Biochemist: The target is a bacterial M23 family metallopeptidase: MLALLLLGGCGGGTNSGSGEAKPGNQAAAGCPAQYPDPAHSLYVLPWAAGKTVRTGLANCSSSFHSAGRPDQFAFDFDFDEGSPFVAARGGRVKTVVNTEPSSGGGGSTGNYVVIEHGDGTSGLYLHSPRGGIVVQEGETVAQGQVLGVTGRSGYAGYPHLHFMVVQGEAIYPYVGVPVSFRNADPPDRVLRSYQSYRALAY

The starting binder is this nanobody: DVQLQESGGGLVQAGGSLRLSCAASGSFSSFDVVGWWRQAPGKEREFVARIKRLKIKTLADSVKGRFTISIDSAENTLALQMNRLKPEDTAVYYCFALNTDMYWGQGTQVTVSS

Folding the sequences together gives this model.
Amino acid sequence: MLALLLLGGCGGGTNSGSGEAKPGNQAAAGCPAQYPDPAHSLYVLPWAAGKTVRTGLANCSSSFHSAGRPDQFAFDFDFDEGSPFVAARGGRVKTVVNTEPSSGGGGSTGNYVVIEHGDGTSGLYLHSPRGGIVVQEGETVAQGQVLGVTGRSGYAGYPHLHFMVVQGEAIYPYVGVPVSFRNADPPDRVLRSYQSYRALAY
Amino acid sequence: DVQLQESGGGLVQAGGSLRLSCAASGSFSSFDVVGWWRQAPGKEREFVARIKRLKIKTLADSVKGRFTISIDSAENTLALQMNRLKPEDTAVYYCFALNTDMYWGQGTQVTVSS
Repeated sequence: MLALLLLGGCGGGTNSGSGEAKPGNQAAAGCPAQYPDPAHSLYVLPWAAGKTVRTGLANCSSSFHSAGRPDQFAFDFDFDEGSPFVAARGGRVKTVVNTEPSSGGGGSTGNYVVIEHGDGTSGLYLHSPRGGIVVQEGETVAQGQVLGVTGRSGYAGYPHLHFMVVQGEAIYPYVGVPVSFRNADPPDRVLRSYQSYRALAY
Repeated sequence: DVQLQESGGGLVQAGGSLRLSCAASGSFSSFDVVGWWRQAPGKEREFVARIKRLKIKTLADSVKGRFTISIDSAENTLALQMNRLKPEDTAVYYCFALNTDMYWGQGTQVTVSS
């Protein structure tokens, strides 16, 4: 895998850095990929309607979010530690890891939950504190249902939610899916690094 | 908005028991999850026990078999019964209530002497 170029950038929750370096000033437009029309997206922002969260590193920016890397379509959302996050799309809980240390443990991912959507894609939600995921494997969850609280488990230099949609097995290296969000304000087709988004009611 | 208040902490000998209570200004039925976290000095806050939708109980592995979580709907109080306490259980214990918002109590100190 050869990721050789300077794109406006972001990082993911992995061991390459002490947390994510701030990407350059240019907002990432996303990878060369087909992004769904936000108005018809199957996904909502993974936080409660009415709240605003800043995107840290977005898709196709820098570090582990750079174009061509397995996390290229991931978003780092800069939640305050312990903040609730919700299912961006409903499905069945495939995997819960809830026993790793709340910081510095559990490899790159730490504690996490995987939601299977029934169409061969899954949502991946990383970095919860130990015991911070409140759903169980086999459970059916609705869009907007609370899945847990954010933390800094795994390789995370600050509290955030690392969210992505993957095709196939949710096992690294991921095959990421480009995602738009139905309820983002402003209604960017491709969410940008450092932009704050308010979650509209749906 | 929602106020949570813990009570029942204190000093206890190893092997002893304590019962913590949490009162809420609103009904516990309005939350997806209610329960307890704890924080020992110099450590991160850690999960202890929860009740999901007033029915499904989960306890951390470190307290299974020793702690019991319950809710009294009539009194609108959440309880943590802590038996066979160990020095490692020494911490500030926090009641929490969770829906799309996270609410914490002020905490109650539990000290287990050897």

Structural biologist: All structures and changes in binding here are computed predictions, not laboratory measurements.

Biochemist: Numbering each chain sequentially, what does I56G+L98I+M102R do to the nanobody?

Structural biologist: It is predicted to impair binding severely, so the start remains our reference, the best design so far. In CDR3, L98 sits against the target's nonpolar P84, V134, V146 and V149, and M102 also leans on P84. I56, in CDR2, only grazes target Q136. Reshaping the leucine and adding a charge nearby may spoil that packing, but the variant has no reliable placement to inspect.

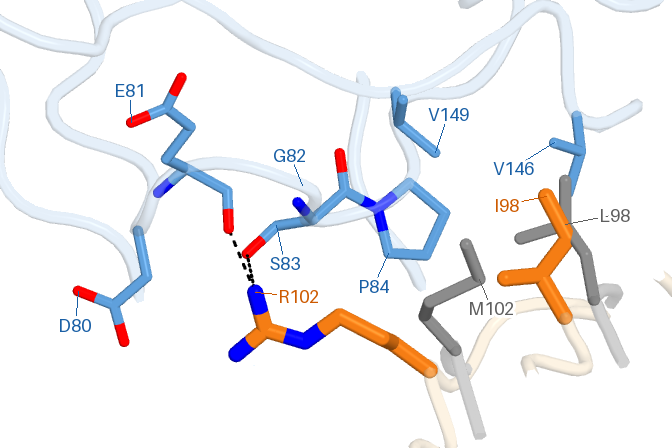
M102R+L98I near target P84, V146 and V149, with old side chains in gray, new ones in orange and target residues in blue. These views use one predicted model apiece and draw its polar contacts as dashes; the discussion ignores those that don't recur across predictions.

Biochemist: What about L98W+T100A?

Structural biologist: Computed binding goes far down, and no dependable complex emerges. Tryptophan may be too bulky for the leucine's site. Alanine also trims CDR3's T100, which rests against target A48 and hydrogen-bonds through its backbone to target K51.

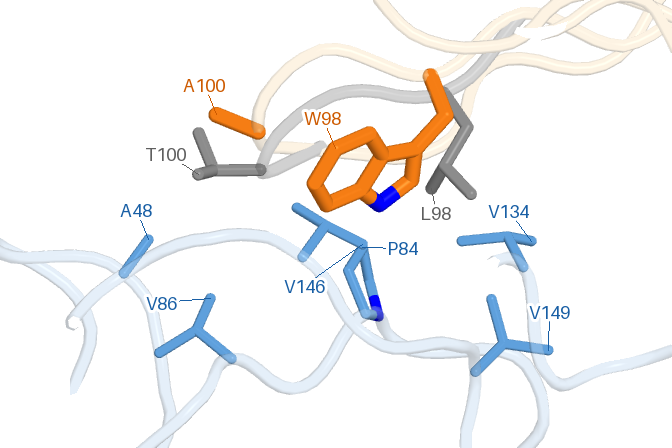
L98W+T100A overlaid on the reference pose, with target A48, P84, V134 and V146.

Biochemist: How does R50I+T58I+D101E fare?

Structural biologist: It is expected to hurt badly, leaving the nanobody's position uncertain. In the reference, CDR2's R50 hydrogen-bonds to the target backbone at G131 and I133, which an isoleucine side chain cannot do. That seems a likelier cause than changing T58, which just brushes target Q136, or lengthening D101, the CDR3 acid paired with target K51.

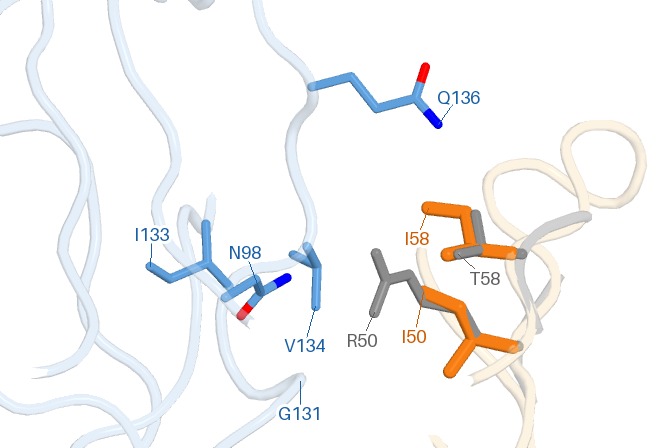
R50I+T58I overlaid on the reference pose, with target G131, I133, V134 and Q136.

Biochemist: And L98F+T100L?

Structural biologist: That pair is predicted to be strongly deleterious. The new contacts can't be read with confidence, but both side chains are larger and hydrophobic, so greasiness alone appears insufficient here. A rigid ring may fit poorly among the target's proline and valines.

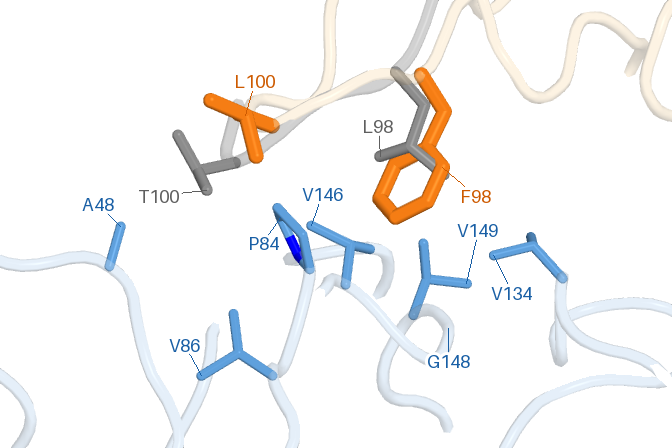
L98F+T100L beside target A48, P84, V146 and V149.

Biochemist: What happens with R53N+T100V?

Structural biologist: It is predicted to be neutral, and the reference stays. CDR2 loses a glancing contact between R53 and target Q145. Valine, shaped like threonine but with a methyl for the hydroxyl, keeps touching target A48 and adds V146, while the backbone bond to target K51 disappears. The gains and losses may cancel.

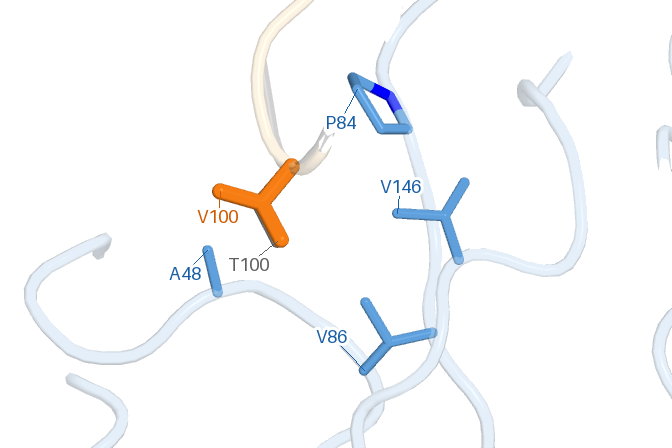
T100V with target A48, P84, V86 and V146.

Biochemist: How about K52T+N99M+D101W?

Structural biologist: Computed binding drops steeply, with no credible bound arrangement. The swaps remove the binder's side of the salt bridges from CDR2's K52 to target E139 and from D101 to target K51, a plausible cause. K52 also bonds to the backbone of target V134, whereas CDR3's N99 only skims target P84 and V146.

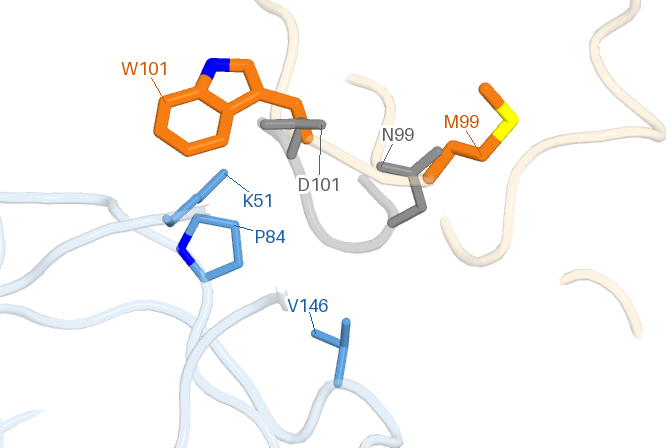
D101W+N99M overlaid on the reference pose, with target K51, P84 and V146.

Biochemist: What comes of K52N+T100M+M102L?

Structural biologist: It is predicted to impair binding greatly. Asparagine is shorter than lysine and uncharged, so it cannot keep the salt bridge to target E139. The CDR3 swaps could also disturb packing on target A48 and P84, though the modelled complex is too uncertain to say.

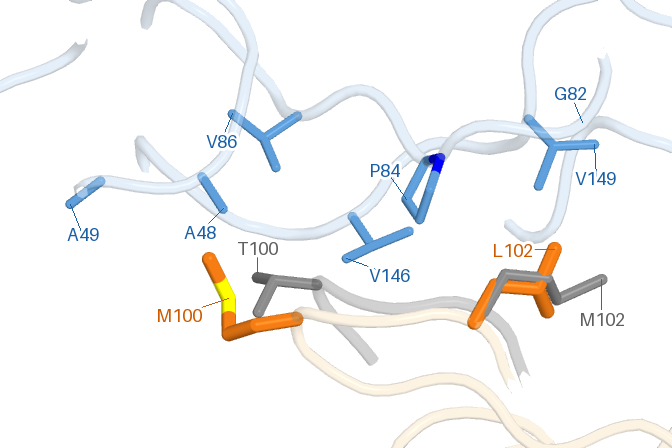
T100M+M102L overlaid on the reference pose, with target A48, G82 and P84.

Biochemist: And D32Y+L98R?

Structural biologist: This trial is expected to hurt a great deal, and it yields no trustworthy pose. Arginine would bring a charge into the nonpolar patch that L98 covers, which is usually costly. D32, in CDR1, has only a faint contact with target V146 to lose.

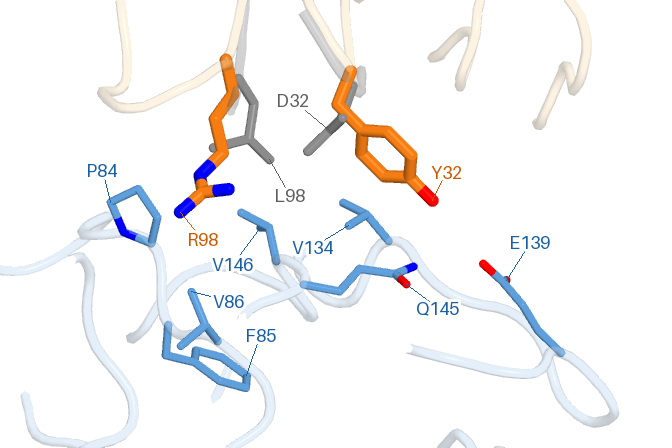
L98R+D32Y overlaid on the reference pose, with target P84, V134, Q145 and V146.

Biochemist: What does D32Y+N99D do?

Structural biologist: It is predicted to improve binding and becomes the reference. Where aspartate hardly reached, Y32 lies against target V134 and V146 and hydrogen-bonds to Q145 and the V146 backbone. A ring with a polar tip suits that mixed surface. D99 stays as peripheral as N99, so tyrosine probably drives the gain, though it isn't tested alone. This also points to L98R as the previous trial's problem.

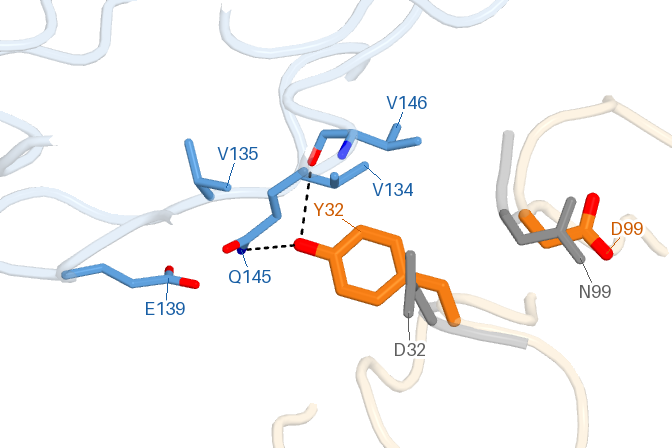
D32Y+N99D with target V134, Q145 and V146.

Biochemist: From there, what about Y32W+L98V?

Structural biologist: Computed binding goes sharply down, and the docking becomes unreliable. Tryptophan lacks tyrosine's hydroxyl and may not reproduce its hydrogen bonds, while valine may be too short to cover target P84, V146 and V149. Either could be responsible.

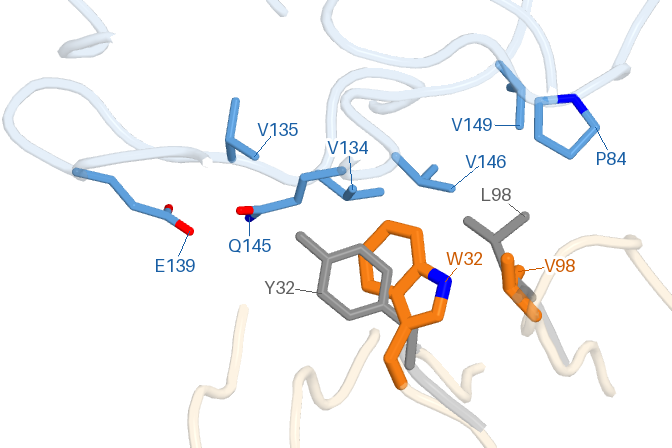
Y32W+L98V overlaid on the reference pose, with target P84, Q145, V146 and V149.

Biochemist: How does L54M+D101E+M102T turn out?

Structural biologist: It is predicted to be beneficial, and all three swaps enter the reference. T102 trades methionine's packing on target P84 for a hydrogen bond to the backbone of target G82, a natural job for a small hydroxyl side chain. E101 keeps the salt bridge to target K51, and CDR2's position 54 has no persistent contact either way. The new bond may explain the gain, but the swaps aren't separated.

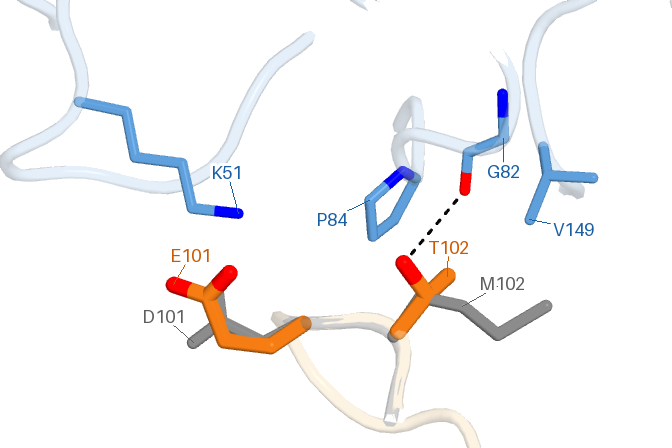
M102T+D101E with target K51, G82 and P84.

Biochemist: And F28L+R53N+E101D?

Structural biologist: Computed binding is essentially unchanged, so the reference stands. Position 28, in CDR1, makes no lasting contact with either side chain, and N53 gives up only a light touch on target Q145. Either acid at 101 pairs with target K51, suggesting that charge matters more than length.

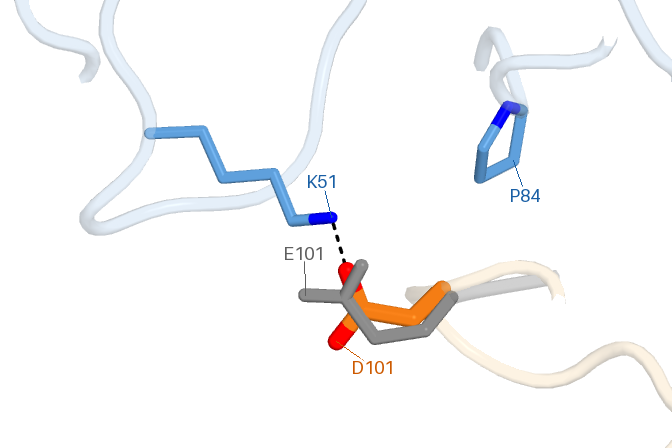
E101D beside target K51 and P84.

Biochemist: What about F28L+F31I?

Structural biologist: The pair is expected to help, and it is carried forward into the reference. The contacts don't explain why: neither CDR1 position steadily touches the target before or after, and the binder's T100 even loses its packing against target A48.

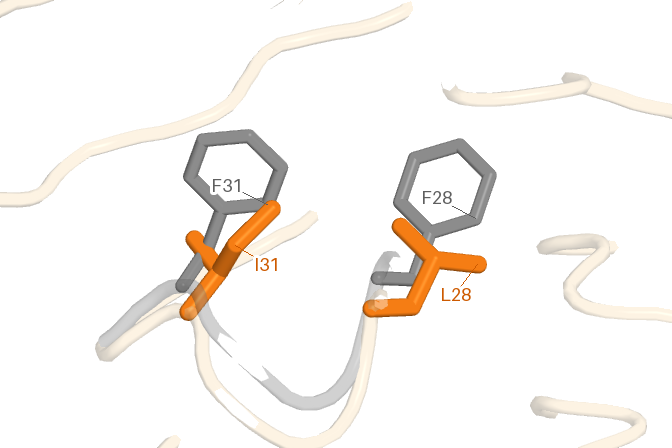
F28L+F31I, with no target residue near enough to draw.

Biochemist: What is the effect of R53I+E101T?

Structural biologist: Computed binding goes down. T101 still hydrogen-bonds to target K51, but the salt bridge is gone. Nearby, T102 loses the contact it has with target P84 in the reference, while T100 regains target A48. I53 drops the faint contact with target Q145, but so did N53 in the neutral trials, making the lost negative charge the likelier cause.

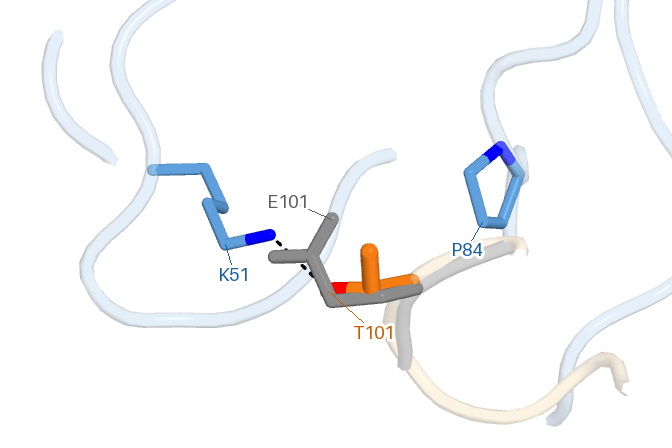
E101T beside target K51 and P84.

Biochemist: And Y32S+T100W?

Structural biologist: It is predicted to be highly deleterious. Serine keeps a hydroxyl but none of tyrosine's contacts with target V134, Q145 and V146, presumably for lack of reach. W100 settles against target G144 and loses the backbone bond to target K51. The binder's framework E44 also ends up near target E81, where like charges may repel.

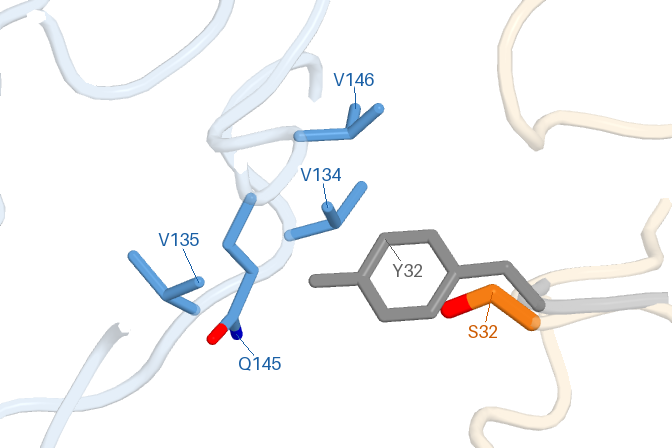
Y32S with target V134, Q145 and V146.

Biochemist: How does R50G+D99S+T102S compare?

Structural biologist: Computed binding falls a long way, with no convincing placement on the target. Glycine removes the arginine side chain that reaches the target's G131 and I133 backbone and lies against V134. That looks more serious than changing the marginal D99 or putting another hydroxyl residue at 102, although R50 never changes alone.

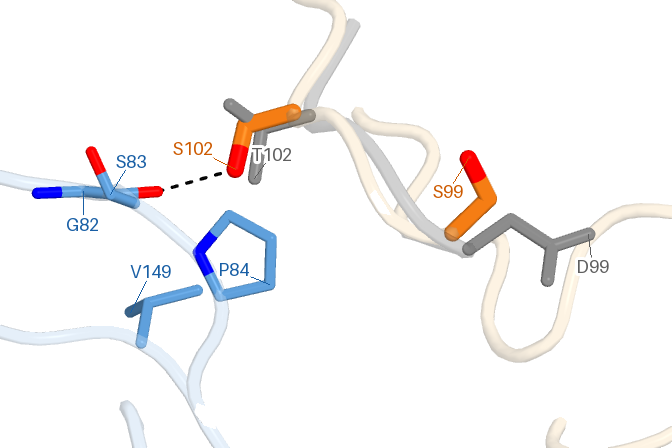
T102S+D99S near target G82, S83 and P84.

Biochemist: What about L98Y+T100D+T102V?

Structural biologist: It is expected to hurt severely, and the resulting geometry is uncertain. Tyrosine brings bulk and polarity to the leucine's nonpolar site, aspartate adds a charge close by, and valine lacks the hydroxyl that T102 can offer target G82. All three could contribute.

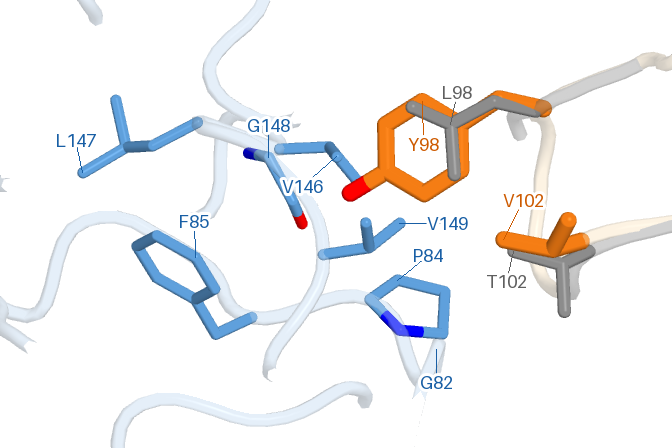
L98Y+T102V overlaid on the reference pose, with target G82, P84, V146 and V149.

Biochemist: And K52R+I56P+T102Q?

Structural biologist: It is predicted to impair binding greatly, which the contacts only partly explain. R52 keeps lysine's bonds to target V134 and E139 and adds packing on V134 and V135. Q102 still bonds to target G82, packing there instead of on P84. However, P56 loses a slight contact with target Q136, and L98 comes away from target V134. Proline may strain CDR2, but that is conjecture.

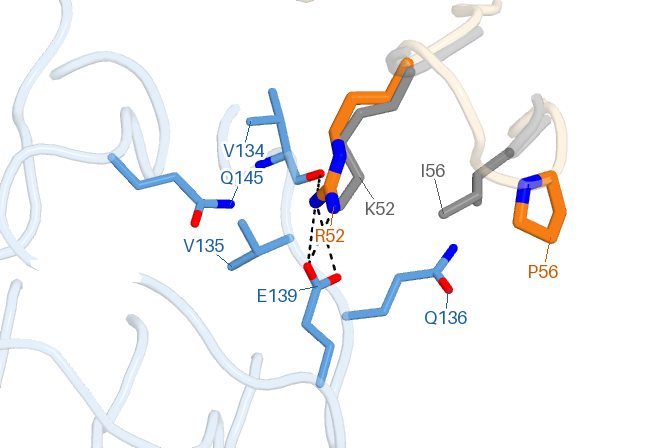
K52R+I56P with target V134, V135, Q136 and E139.

Biochemist: Which design comes out best overall?

Structural biologist: The one carrying F28L+F31I+D32Y+L54M+N99D+D101E+M102T. Its computed binding is far above the start's, and its interface is confidently predicted. Its sequence is: DVQLQESGGGLVQAGGSLRLSCAASGSLSSIYVVGWWRQAPGKEREFVARIKRMKIKTLADSVKGRFTISIDSAENTLALQMNRLKPEDTAVYYCFALDTETYWGQGTQVTVSS

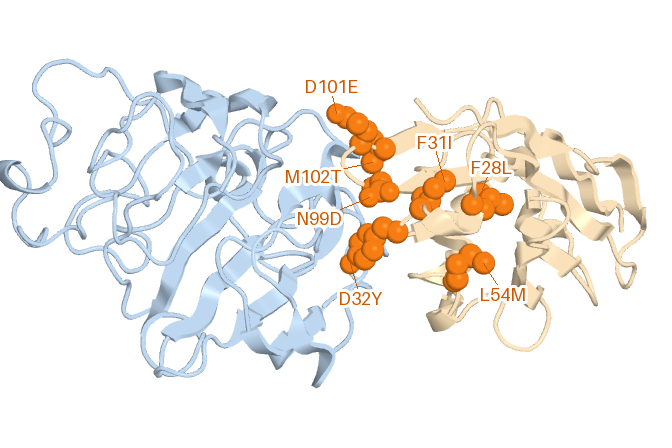
The whole final complex, with the target in pale blue, the binder in pale orange and side chains that differ from the start as orange spheres.

Biochemist: So what does this target want from a binder?

Structural biologist: The predictions favor a closely fitted hydrophobic centre surrounded by polar anchors. In the centre, the binder's L98 covers target P84, V134, V146 and V149, and V33 also meets target V134. Tyrosine at 32 adds both packing and hydrogen bonds around target Q145 and V146.

Around that, they favor arginine at 50 for the target's G131 and I133 backbone, lysine at 52 for target E139, either acid at 101 for target K51, and threonine at 102 for target G82. Position 100 appears to accept a small branched residue, threonine or valine. The framework takes part too, with W37 and F47 at target G131 and E44 at target S102 and S103, though no trial varies them.

The predictions argue against replacing L98, shrinking or enlarging Y32, removing the charges at 50, 52 or 101, and putting bulky residues at 100 or glycine or proline at 56. Each warning is inferred from combined swaps, and the one about L98 has the broadest support, since computed binding falls steeply in every variant that replaces it.